Edits to a minibinder against an MmcQ/YjbR family DNA-binding protein

Target sequence: MDAAAVRALALGLPEVDEYEHGGLPAFRVRGTRFATMLDAESSTINLMLGEAGIREAAAAWPEHCSERWFAGRLSSARVAFATIEPALLRELVTDAWRNRAPAALRRTLD

Starting binder sequence: GLSPGSLDDREADRRIERESRTEEGKREEAASQRKMFEREARRVEAAGEPSEETLRILAFLRRKFQKALAALQ

Backbone model:
């Protein structure tokens, strides 16, 4: 999946808007960030999956996913969106959105 | 250095952690993971000869669903 397709995937989720986080494109649901696009050359996206979700993705798909640590804490999963299967990427992006969305909003995604 | 978004990230994480520990939160997570797994299972059945990667994705989603179910016990 290329960067434009990943952007469209994220923006297709309910109540998502794009903004800049540290000079990079990022996506937030009702003001809470769930993803940061790293530059196009790296073809990676950081997904705010929560600690368990980060560990699970990195363990299951070490060729596409890695743990990202910030300030001594497990902060996100770094995902190579150019090489990962699009169906899996869609599920991971959706999980990141769910991790940050309010409960009432999560129920509308069904 | 820390960005303003990093502080908001911690607040969101704490909220989700609290919600995930409630019985309602556990049921909601299990229902969501069931739908994700079942959707992929139907796609795999429709394909006839799923690729090895497709089967790995299904196994991953199955494991996530099983974990969500176990949390309800």
């Amino acid at each position: 999946m290329d960067a434009a397709a990943v952007r469209a995937l994220a923006l297709g989720l309910p109540e998502v808007d794009e903004y800049e986080h540290g000079g990079l494109p990022a996506f937030r649901v009702r003001g809470t960030r769930f993803a940061t696009m790293l530059d196009a050359e790296s073809s990676t996206i950081n997904l705010m999956l929560g600690e368990a979700g980060i560990r699970e993705a990195a363990a299951a798909w070490p060729e596409h996913c890695s743990e990202r640590w910030f300030a001594g804490r497990l902060s996100s999963a770094r995902v190579a969106f150019a090489t990962i299967e699009p169906a899996l990427l869609r599920e991971l992006v959706t999980d990141a959105w769910r991790n940050r969305a309010p409960a009432a909003l999560r129920r509308t995604l069904d | 250095g820390l960005s303003p978004g990093s502080l908001d990230d911690r607040e969101a994480d704490r909220r989700i952690e609290r919600e995930s520990r409630t019985e309602e939160g556990k049921r909601e997570e299990a229902a969501s993971q069931r739908k994700m797994f079942e959707r992929e299972a139907r796609r795999v059945e429709a394909a006839g000869e799923p690729s090895e990667e497709t089967l790995r994705i299904l196994a991953f989603l199955r494991r996530k669903f099983q974990k969500a179910l176990a949390a309800l016990q």

All structures here were modelled and all binding outcomes predicted from them; nothing was measured.

Mutant 1. E29->R was expected to strengthen the complex with the target. In binder helix 2, E29 had formed a salt bridge with target R98; the arginine paired with target D95 instead. Reaching this acid apparently outweighed losing both the old bridge and binder S32's hydrogen bond to R98. This mutant became the incumbent.

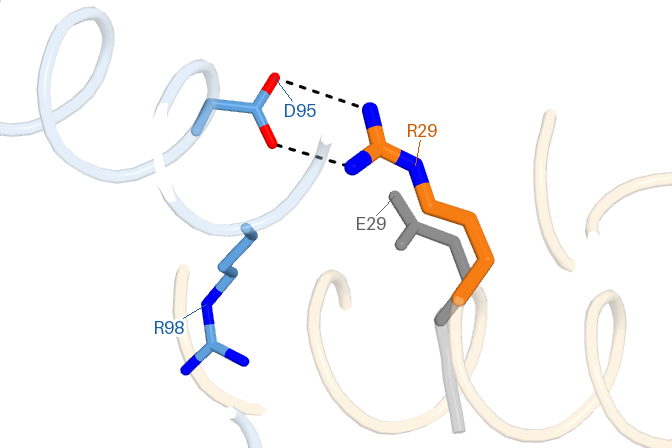
E29->R near target D95 and R98, with the old side chain gray, the new one orange and target residues blue. Dashes in these pictures mark polar contacts in a single prediction; the text goes by what most predictions agree on, which may be fewer bonds.

Mutant 2. The M36->H complex was predicted to hold about as tightly as the incumbent's. The helix 2 methionine had rested against target E91 and D95. Histidine hydrogen-bonded to E91 and touched target T94, while binder Q33 lost its hydrogen bond to D95. Gains and losses seemed to cancel, and M36 stayed.

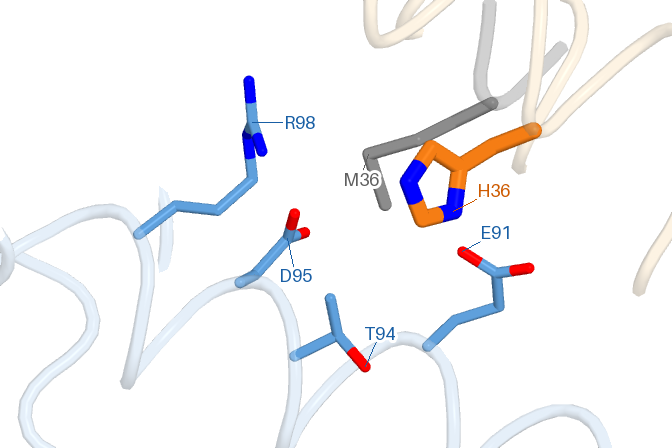
M36->H with target E91, T94, D95 and R98.

Mutant 3. The A12->D/D13->Q mutant was predicted to show weaker binding than the incumbent. In helix 1, position 12 moved from target R100 to target T32. D13 had formed salt bridges with target R73 and R100, whereas neutral glutamine only hydrogen-bonded to R100. Lost charge pairing was a plausible cause, though neither edit was tested alone. Both were dropped.

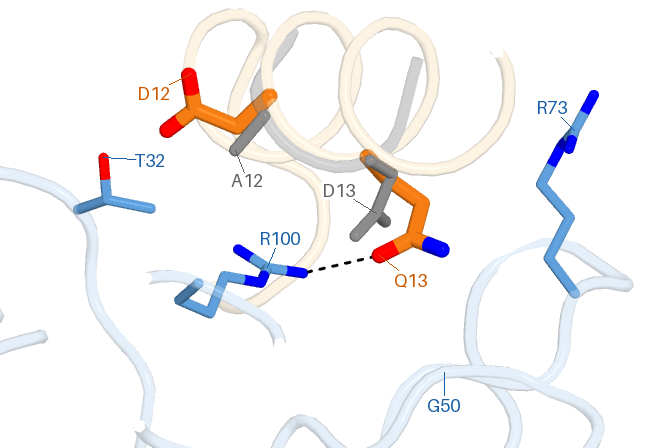
A12->D/D13->Q with target T32, G50, R73 and R100.

Mutant 4. Adding D13->L/L61->W was predicted to make binding far weaker. No reliable bound arrangement emerged, so new contacts could not be read. Leucine could not replace D13's salt bridges to the target arginines, and tryptophan may have crowded the spot where L61, in helix 3, had met target E91. Neither was kept.

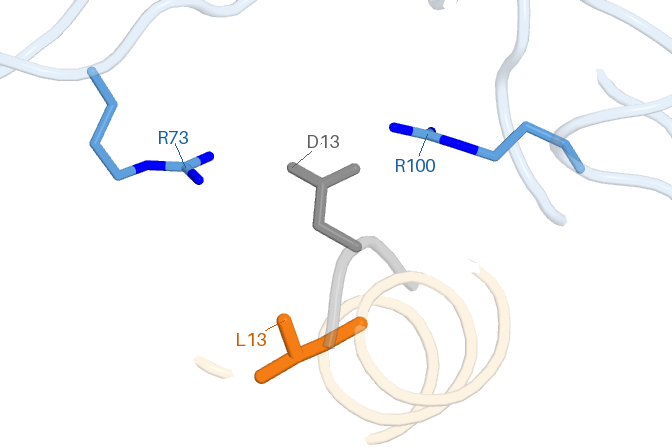
D13->L laid onto the earlier design's pose, with target R73 and R100.

Mutant 5. I57->F gave a binder modelled as about as tight as the incumbent. In helix 3, isoleucine had packed against target W61, E85 and L88. The ring retained W61 and L88 and exchanged E85 for target A87 and E91. This largely hydrophobic patch seemed to accept the bulk without rewarding it, and I57 remained.

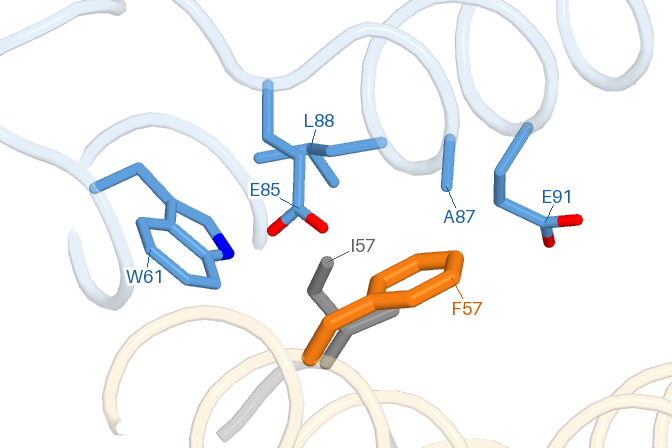
I57->F with target W61, E85, A87, L88 and E91.

Mutant 6. With E28->R/R39->Q introduced, predicted binding was essentially unchanged. Both helix 2 positions gave up salt bridges, E28 with target R106 and R39 with target E91. R28 lay against target A103, near the like charge of R106, and Q39 only grazed target R98 and L109. New packing of binder M36 on R98 and I57 on target A87 may have compensated. The incumbent stood.

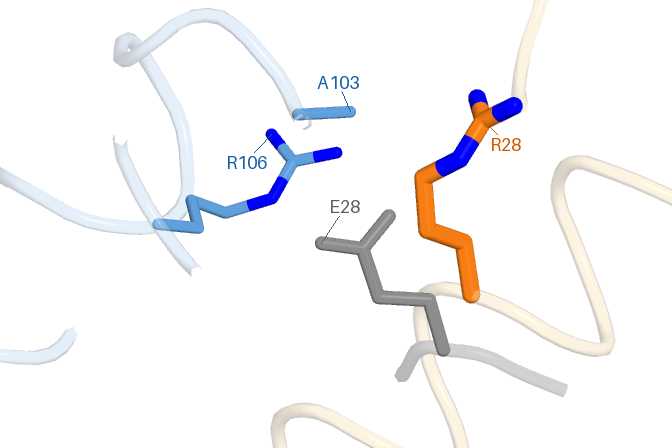
E28->R with target A103 and R106.

Mutant 7. R29->F/R56->Y was expected to weaken the complex. F29 lost the salt bridge to target D95 and found no lasting partner. In helix 3, Y56 preserved the arginine's hydrogen bond to the target A60 backbone and its packing on target W61, but not its salt bridge to target E63. Either lost charge might have mattered, and the pair was discarded.

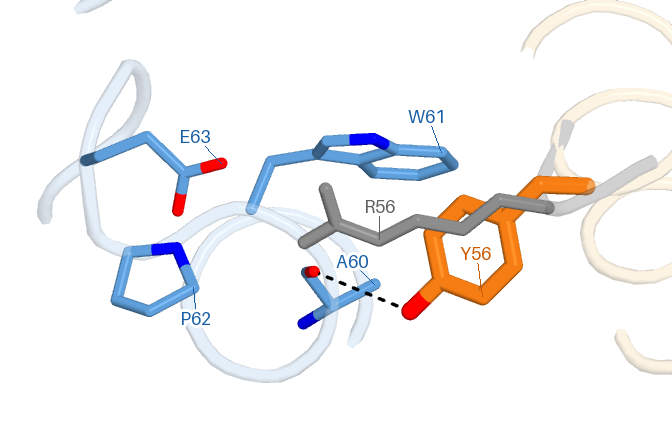
R56->Y with target A60, W61, P62 and E63.

Mutant 8. The D9->W complex was predicted to be looser than the incumbent's. This helix 1 aspartate had formed salt bridges with target R33 and R100, while tryptophan packed against target F70. Aromatic contact appeared a poor substitute for an acid on this basic surface, so D9 was retained.

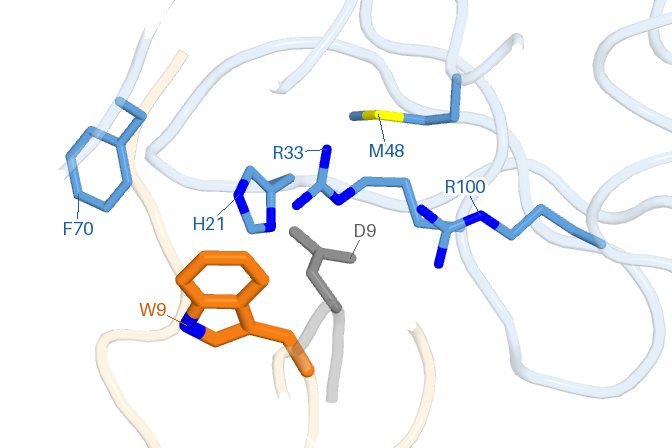
D9->W with target H21, R33, M48, F70 and R100.

Mutant 9. The A12->V/E28->D mutant was expected to show stronger binding than the incumbent. A12 had packed on target R100, whereas valine only brushed it and target T32. The shorter acid at 28 maintained the salt bridge to target R106. Binder S32 regained its hydrogen bond to target R98, but binder D9 and K35 lost bridges to target R100 and D110. The contacts did not clearly explain the gain. Both edits were carried forward.

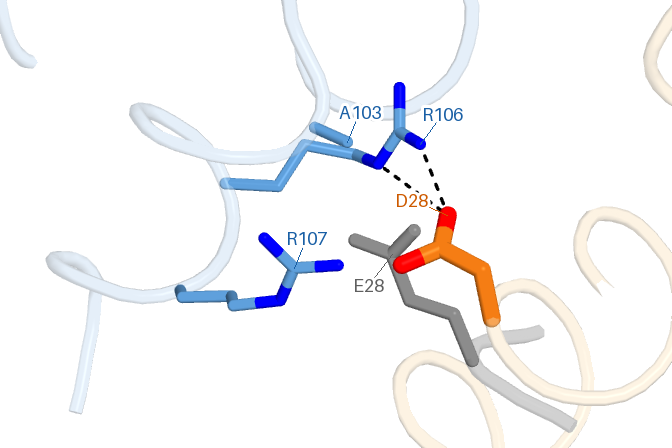
E28->D with target A103, R106 and R107.

Mutant 10. Adding D28->E/I57->L was predicted to make binding weaker. The restored glutamate still paired with target R106 and also touched target A103. Leucine kept target A87 and L88 but left W61 and E85 for E91. The differently branched side chain may have fitted less well, though the reversal at 28 could also have contributed. Neither edit was adopted.

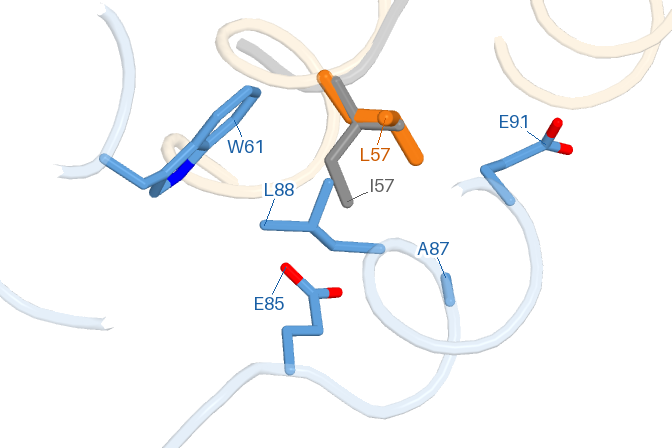
I57->L with target W61, E85, A87, L88 and E91.

Mutant 11. R29->Y/R39->K yielded a binder computed to be tighter than the incumbent. Tyrosine gave up the bridge to target D95 and lightly touched target A52, G53 and N99. Position 39 had no persistent contact before or after. Elsewhere, binder D9 gained a hydrogen bond to target H21, binder R63 paired with target E56, and binder R10 no longer sat near the like-charged target R73. The benefit may thus have been indirect. This became the incumbent.

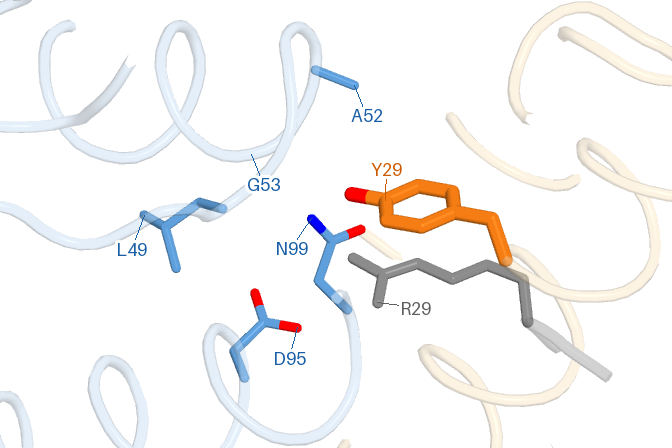
R29->Y with target L49, A52, G53, D95 and N99.

Mutant 12. When M36->H/I57->L was introduced, modelled binding fell sharply. M36 by now spanned target E91, D95 and R98, but histidine met only E91, with a hydrogen bond. L57 traded target L88 for E91, binder F60 also lost L88, and binder Q33 lost target D95. Poorer packing on both helices was a possible cause. The edits were dropped.

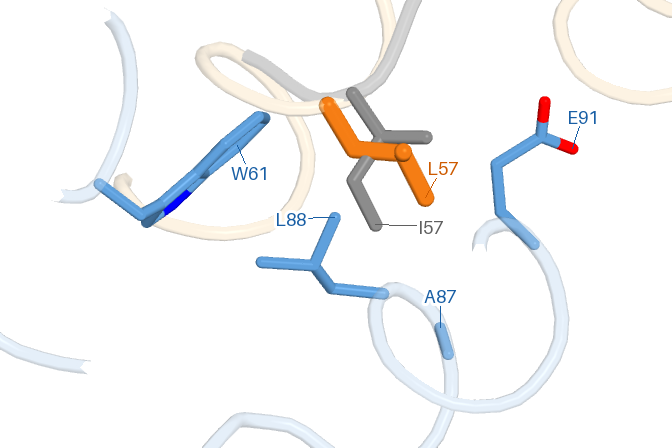
I57->L with target W61, A87, L88 and E91.

Mutant 13. S6->E/M36->H was expected to weaken the complex greatly. Loop residue S6 had made no stable contact, and glutamate merely skimmed target H21. H36 hydrogen-bonded to target E91 and touched R98 but left D95, while binder S32 and Q33 lost their hydrogen bonds to R98 and D95. Suspicion fell on the histidine, shared with the previous mutant. The incumbent was unchanged.

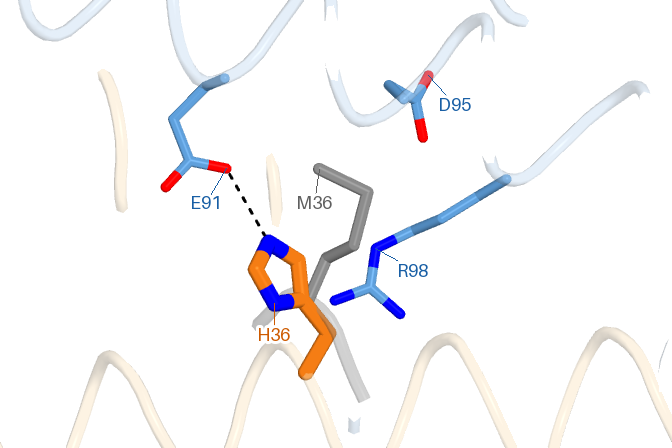
M36->H with target E91, D95 and R98.

Mutant 14. The F60->M complex was predicted to be much looser than the incumbent's. The helix 3 ring had nestled among target E56, A57, A60, W61, L88 and L92. With methionine, no dependable docking was found. A flexible, slimmer chain probably could not fill this mostly hydrophobic pocket. F60 stayed.

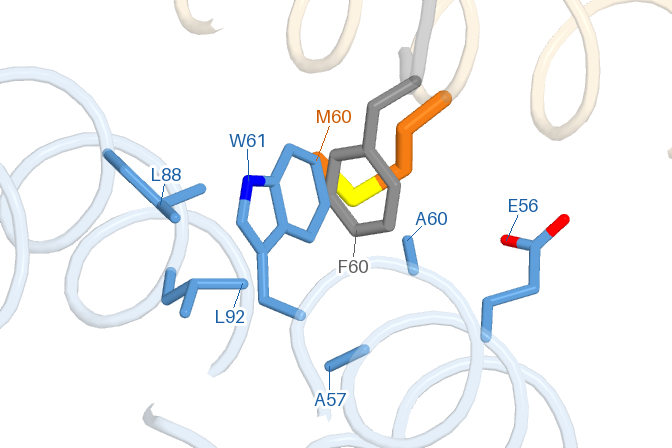
F60->M with target E56, A57, A60, W61, L88 and L92.

Mutant 15. The mutant with M36->H alone was predicted to show far weaker binding than the incumbent. Histidine hydrogen-bonded to target E91 and R98 but lost methionine's packing on E91 and D95. The binder shifted, its loop residues S6 and L7 met target R28 and G31, and binder D9, E17 and Q33 lost bonds to target H21, R73 and D95. The effect of this edit, tolerated in mutant 2, thus seemed to depend on the surrounding sequence. It was rejected.

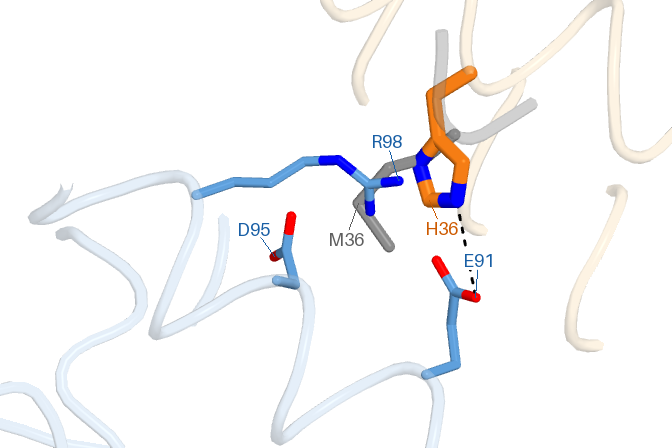
M36->H with target E91, D95 and R98.

Mutant 16. Adding E40->A was predicted to make binding tighter. In helix 2, E40 had sat close to another acid, target E91. Alanine made no regular contact, but binder R43 now paired with E91 and binder K39 hydrogen-bonded to the target L109 backbone. Relief of repulsion was the likely reason. This became the incumbent.

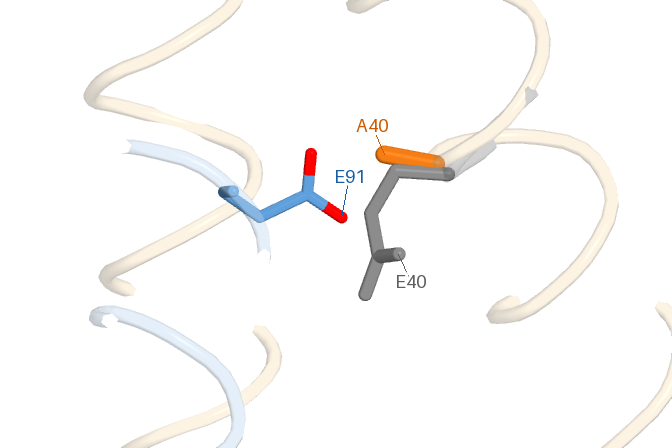
E40->A with target E91.

Mutant 17. E17->Q/Q33->H produced a binder computed to be far looser than the incumbent. Neutralizing E17 in helix 1 removed its salt bridge to target R73, while H33 preserved glutamine's hydrogen bond to target D95. Binder D9 also lost target H21, and binder D28 lost target R106. The missing acid was the more obvious suspect, but it was not isolated. Both edits were discarded.

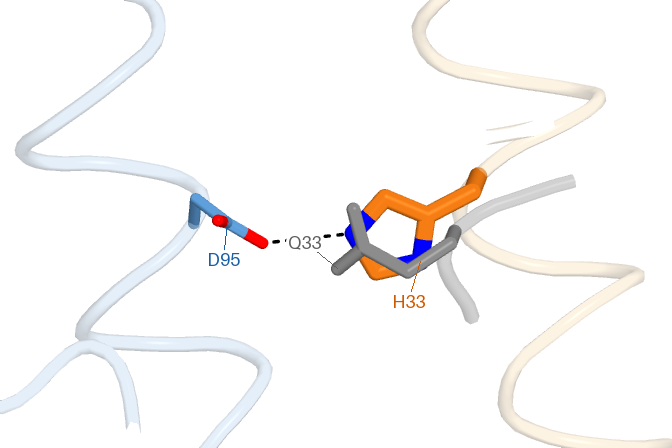
Q33->H with target D95.

The best design was mutant 16, carrying A12->V/E28->D/E29->Y/R39->K/E40->A. It had a confidently modelled interface and was predicted to bind far better than the start.

Final binder sequence: GLSPGSLDDREVDRRIERESRTEEGKRDYAASQRKMFEKAARRVEAAGEPSEETLRILAFLRRKFQKALAALQ

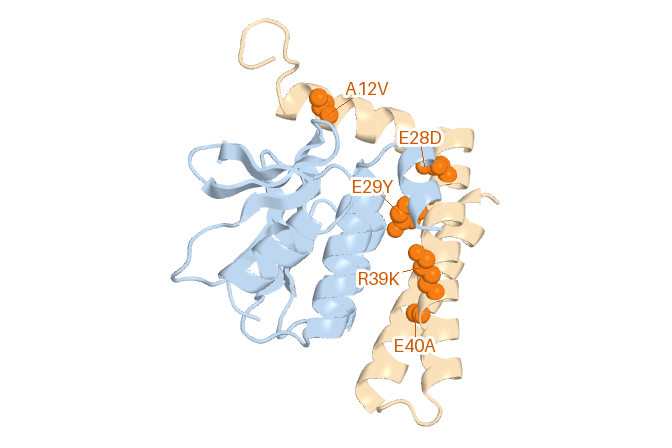
The final complex, with the target pale blue, the binder pale orange and side chains differing from the start as orange spheres.

The predictions favored an aromatic anchor at binder F60, in the pocket around target W61, L88 and L92. Beside it, position 57 accepted isoleucine or phenylalanine, whereas leucine appeared only in paired edits with weaker predicted binding. Binder R63, K64 and K67 supplied positive charge toward target E56 and D95, and R56 reached the target A60 backbone.

On helix 1, the models favored acids at 9, 13 and 17, facing target R33, R100 and R73, although only D9 was tested alone. On helix 2, they favored flexible methionine at 36 across target E91, D95 and R98, flanked by hydrogen bonds from S32 and Q33, and a small neutral residue at 40 that left E91 to binder R43. V12, D28, Y29 and K39 arrived in pairs, so their individual value remained uncertain. The predictions argued against stripping the helix 1 acids, replacing the F60 ring with methionine, putting histidine at 36 in the later designs, or placing an acid at 40 beside target E91.